Here is our target, a polymerase beta nucleotidyltransferase domain-containing protein from Actinomycetota: MNQEAIETQVDVLSGRLAALARRYSLLAVYVFGSRATEIAERVGVGSGGEAAASTVASDVDIGVQPDWKRRLSAAERVELTLALESELGVPRVDLVVLPEVNPFLAAEVVRGELLFARDQIEESELQLYYLRRAGDLAPFFREHWRDVVGSEL

And here is our starting design, a 68-residue minibinder: SEEEELQAAFEVFRKKYPEAKAVRQEGNRYIFRVNTKSEAKAREIAERFLRAYLGLAAGKAEIEVILQ

This is the structural model for those sequences.
């Protein structure tokens, strides 16, 4: 398969995923869990790391954030789950709808790989929102914590 | 209504799993009719639907399958 065919395949999948996300008014789509890196690379948004070997039986964990004014019905959740399986070519997707889950699971989801964002600034605020709900930020040292990676834990 | 939501979701599911013929709910118990000879296959299909329909709450649901 030549380079143009590979790039075309990636563009088609990413575009179909974006179209699906827009159909359900999703602000963001994440992949998390053990297959996150593999799926992110397949979609063309990976961070450049080597994907871990996947197992055929492992589910793909997908988290979604609908627009805050949008509620997904039960039928829409089933439809979206099946559509994601079809688009990603995987036998089973476990779908998490971020507003519906506990704060620690929501934080785990947003720490995953970002597959789609409607707006980059909006998505950055979304990540902060869920991370703050889980207590992952330490406000007492905000003025000393301008670079969280550089701070003592 | 809750019953209308269940049936609407199930009809979406049936497009991919036509062997799933019917579902009804009695409290936390869900009764499925599945066109297959394997109880294990029928239960897998029912569990797949409930995971998509109920999300995390699927683990608390009781499943009965009726082979067709």

The site is the target's helical stretch from A74 to E85, together with P91, the strand from R92 to V96, and nearby V101 and L105. The binder's first helix sets A9, V12 and K16 against the helical stretch, and its second brings in R48, R51, A52 and Y53. Every structure and binding effect we discuss is inferred by computation, and none is observed. Each round mutates the best design so far, the incumbent.

We begin with A9V on the binder, and predicted affinity drops sharply relative to the incumbent. A9 rests against the target's A75, whereas the valine variant has no reliable docked position. A branched side chain may be too bulky where these helices meet.

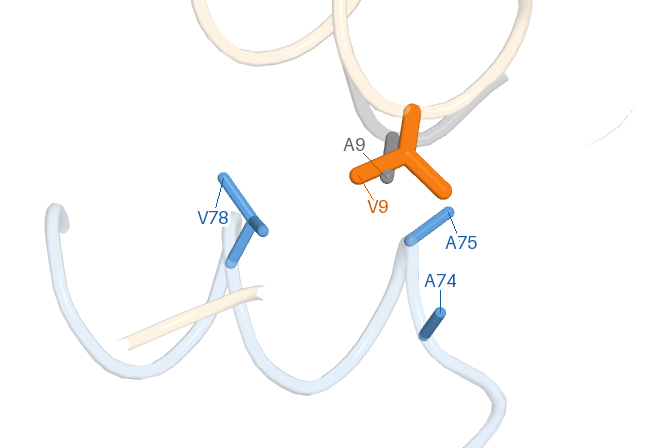
A9V beside the target's A74, A75 and V78, with the old side chain gray, the new one orange and target residues blue. In every panel, a dashed line is a polar contact in that particular model; a bond that most other predictions lack is treated as absent in the text.

From what the model says, A9F, in round two, likely diminishes binding a great deal. An aromatic ring replaces the methyl group facing A75, and the model cannot settle on a complex. Crowding is again a reasonable inference.

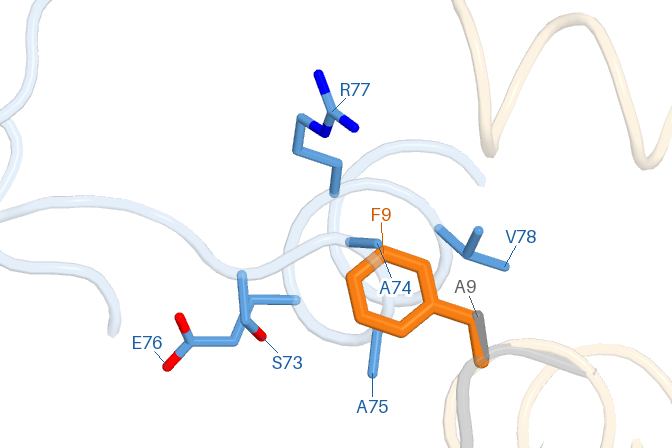
A9F overlaid on the earlier design's pose, with target residues S73 to V78.

Given E44K, the variant is expected to roughly equal the incumbent. This second-helix position makes no lasting contact with the target as glutamate or lysine, which may be why reversing its charge matters so little. We keep E44.

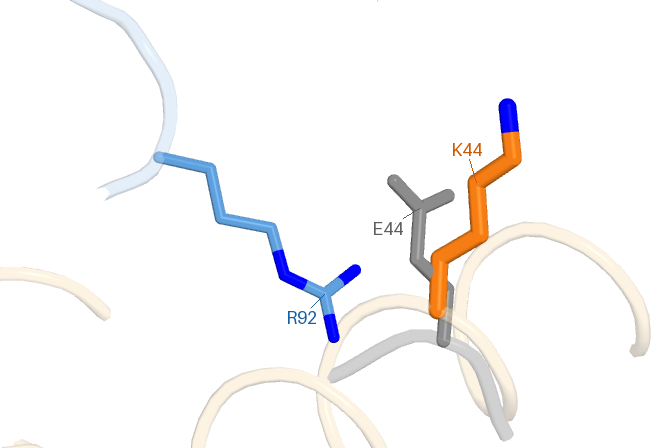
E44K, shown with the target's R92.

Round four puts F13P in the first helix, and computed affinity falls steeply. F13 only grazes the target's V78 and L82, but with proline the whole binding arrangement becomes uncertain. Proline lacks the amide hydrogen a helix needs, so it may distort the segment carrying V12 and K16.

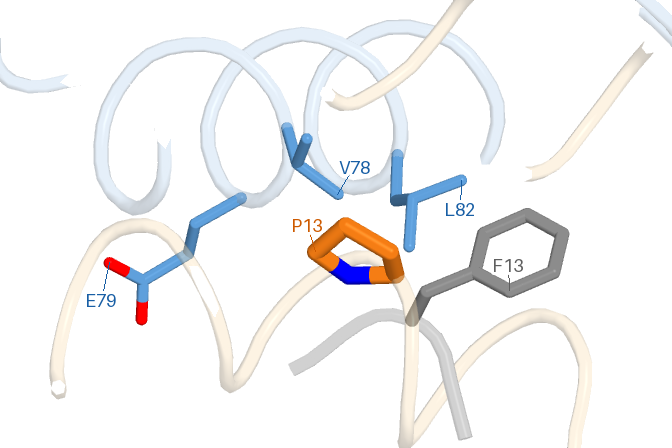
F13P overlaid on the earlier pose, near the target's V78, E79 and L82.

The model suggests that K16L+F49H+L56A greatly weakens binding. K16 lies against the target's L82 and forms a salt bridge with E85, which leucine cannot do. F49 brushes V78, and L56, in the third helix, brushes V101 and L105. No dependable complex emerges, and we cannot divide the blame among the three.

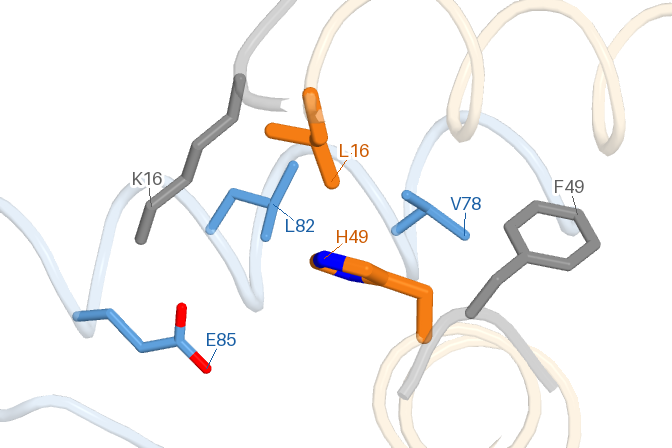
K16L and F49H overlaid on the earlier pose, with the target's V78, L82 and E85.

With R51H, round six is expected to surpass the incumbent. The binder's arginine forms a salt bridge with the target's D94, but also presses its positive charge close to R92. Histidine, usually neutral, gives up the bridge and hydrogen bonds to R92 while still packing against it. Elsewhere, binder A9 gains contact with A74, and Y53 loses a backbone hydrogen bond to R77. Relief from repulsion plausibly outweighs the losses, and we carry R51H forward.

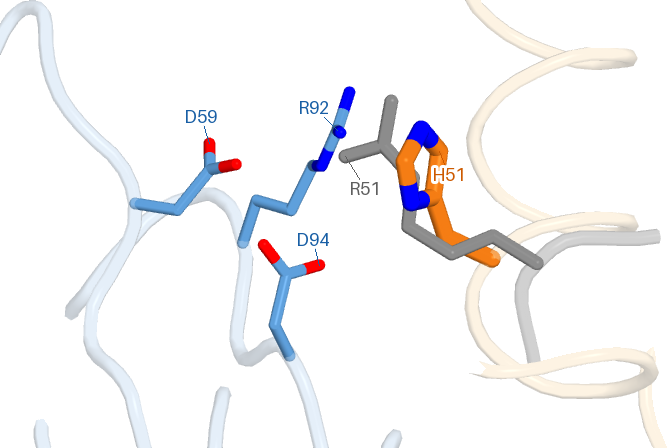
R51H among the target's D59, R92 and D94.

Next comes F13L+R48K+Y53R, and predicted affinity is far lower. In the incumbent, F13 packs against the target's V78 and L82, which leucine scarcely reaches. Yet K48 improves on arginine's glancing contacts, with a salt bridge to E85 and a hydrogen bond to the P91 backbone. R53 keeps tyrosine's contact with A74, and binder F49 now meets V78. Weaker packing at 13 may contribute, but the contacts do not readily explain so large a loss.

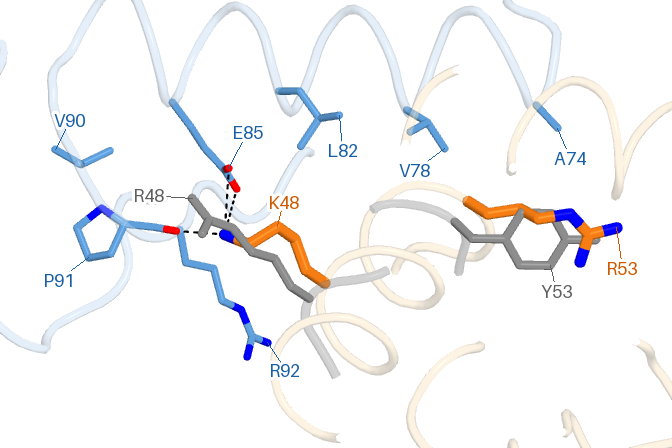
R48K and Y53R, with target residues including A74, E85, P91 and R92.

According to the model, Y53K likely has little effect on binding. Tyrosine and lysine both lean on the target's A74, so the aromatic ring seems dispensable there. The incumbent stays.

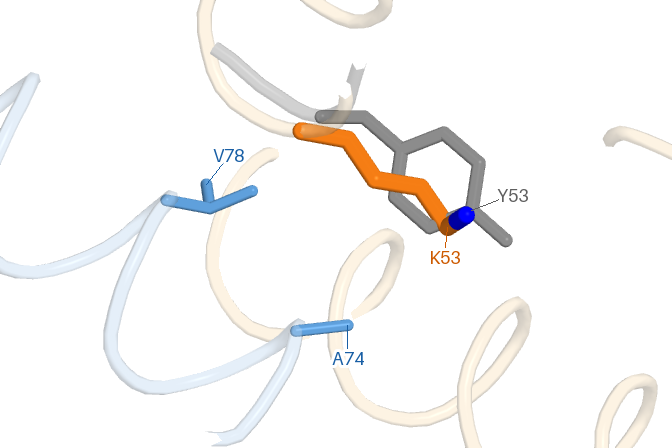
Y53K beside the target's A74 and V78.

Given R48S, round nine is expected to bind better than the incumbent. By now the arginine only skims the target's E85 and P91, and serine merely brushes R92. The gain may come from removing a long, positive side chain that contributes little and sits near another arginine. R48S joins R51H in the incumbent.

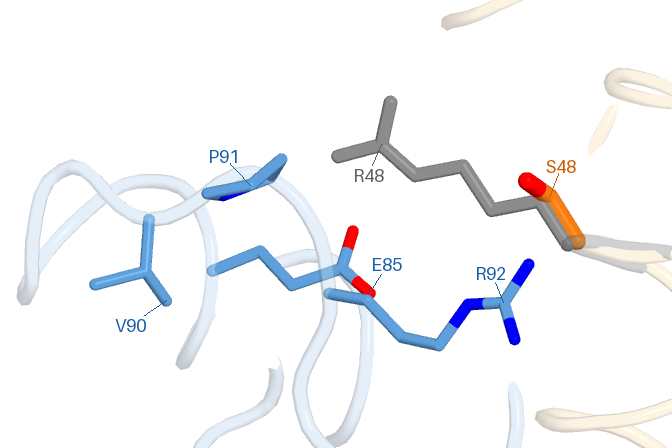
R48S near the target's E85, V90, P91 and R92.

Round ten brings H51Q+Y53K+L56P, and modelled affinity rises. Glutamine gives up histidine's hydrogen bond but lies against both R92 and D94 on the target. K53 keeps the A74 contact, and the backbone hydrogen bond to R77 returns. Where L56 packs against L105 alone, proline nestles against V96, V101 and L105, although binder F13 loses L82. Y53K alone was about neutral earlier, which points toward the other two mutations without isolating either. All three go forward.

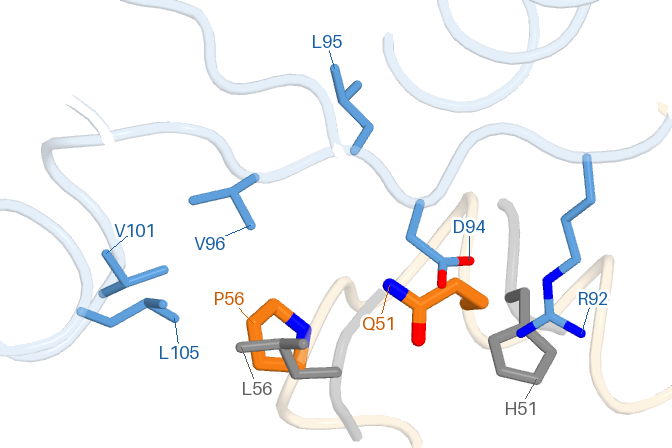
L56P and H51Q, with target residues including R92, D94, V96, V101 and L105.

From what the model says, Y17N+K53Q+P56V likely damages binding severely. Binder Y17, in a loop, lightly touches the target's L82 and P91, K53 holds A74 and R77, and P56 covers the hydrophobic patch. The variant has no convincing placement. Valine lacks proline's backbone constraint, which could matter, but either companion mutation might be responsible.

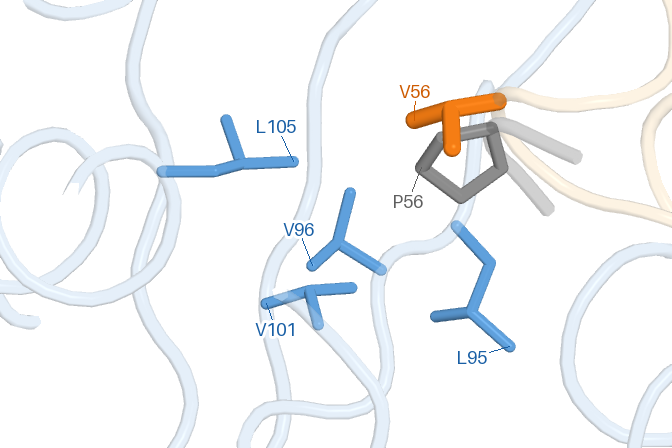
P56V by the target's L95, V96, V101 and L105.

With A9W, the variant is expected to fall far short of the incumbent. The binder's alanine now sits against A74, and tryptophan leaves the model without a trustworthy complex. Like valine and phenylalanine, it probably needs more room than this spot offers.

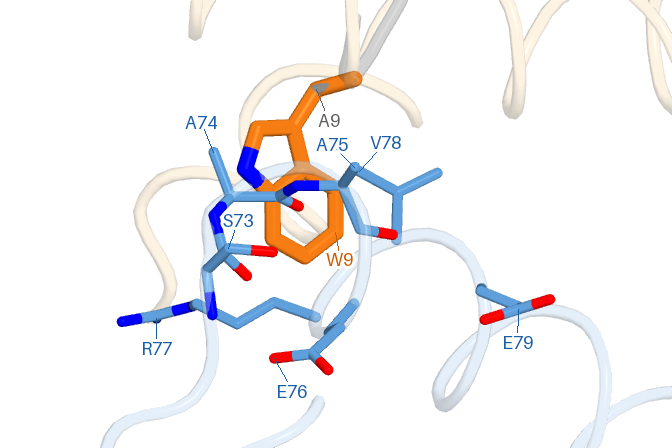
A9W overlaid on the earlier pose, with target residues S73 to E79.

Round thirteen makes A9N+F49Y+K53W, and computed affinity decreases greatly. A9 and K53 both contact the target's A74, while F49 just reaches V78. All three side chains grow, and the docking becomes unreliable. Crowding at 9 would fit what we have seen, though this round cannot single it out.

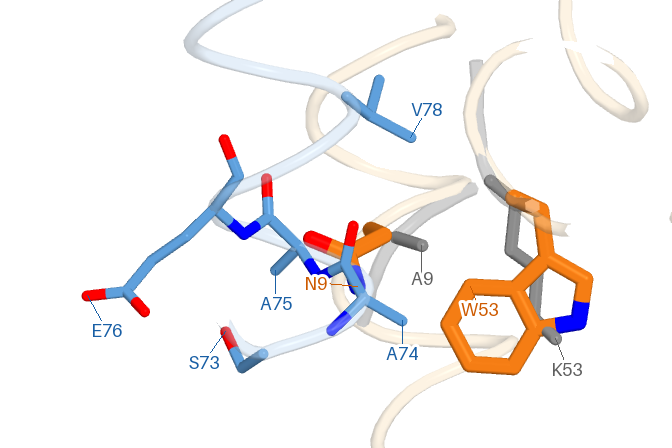
A9N and K53W overlaid on the earlier pose, around the target's A74, A75 and V78.

The model indicates that Q51L likely reduces binding substantially. Leucine packs against the same target residues as glutamine, R92 and D94, so the contacts alone do not explain it. Perhaps it shields those charged groups from water while offering no polar partner, something arginine, histidine and glutamine can all supply.

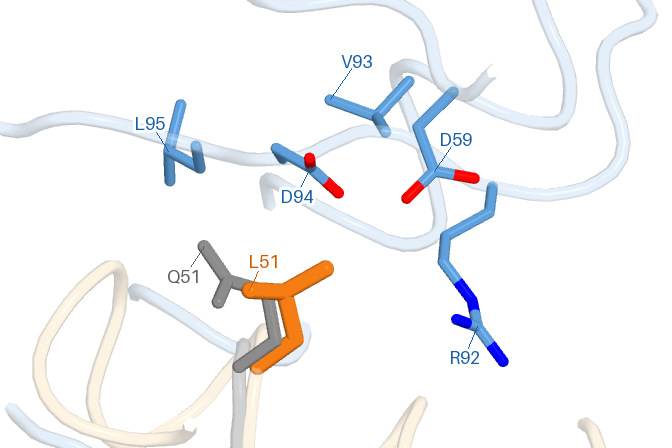
Q51L with the target's D59 and the strand from R92 to L95.

Given A9V+K16Y+K53Y, we expect binding well below the incumbent's. No clear complex forms in the model. The mutations enlarge the residue facing the target's A74, remove the charge that pairs with E85, and restore the original tyrosine at 53. A9V alone was very costly in the starting design, so it may suffice here.

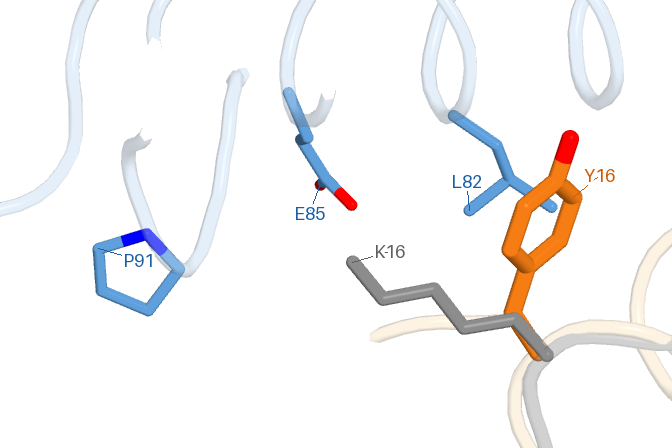
K16Y overlaid on the earlier pose, near the target's L82, E85 and P91.

Round sixteen places Q7E on the binder, and predicted affinity about matches the incumbent's. Neither glutamine nor glutamate at this first-helix position holds any contact with the target. We keep Q7.

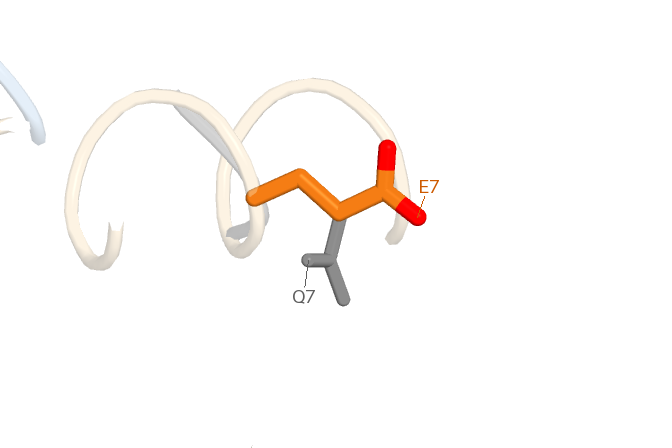
Q7E, with no target residue close enough to draw.

The best design overall is thus the one from round ten, carrying R48S+R51Q+Y53K+L56P relative to the start. It is predicted to bind far better than the starting design, through a confidently modelled interface: SEEEELQAAFEVFRKKYPEAKAVRQEGNRYIFRVNTKSEAKAREIAESFLQAKLGPAAGKAEIEVILQ

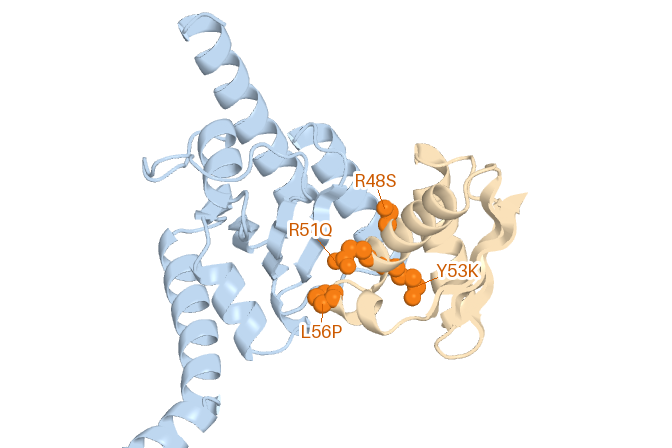
The whole final complex, with the target pale blue, the binder pale orange and side chains that differ from the start as orange spheres.

So what does this target want from a binder? Along its helix, the predictions favor a close, largely hydrophobic fit. Keep alanine at binder position 9, which meets A74 alongside E5. Binder V12, F13 and A52 cover the target's V78, with V12 also reaching E79 and A52 reaching T81. K16 offers both a hydrocarbon stem for L82 and a charge for E85, although it is never tested alone. At 53, lysine or tyrosine can serve against A74.

Near the target's R92 and D94, the predictions favor uncharged, polar side chains: a small serine at 48, and glutamine or histidine at 51. Proline at 56 covers V96, V101 and L105, though its benefit is seen only in combination. Positions 7 and 44 tolerate the charge changes tried. What the predictions discourage is anything larger than alanine at 9, proline at 13 within the first helix, leucine at 51, and arginine crowding the target's R92.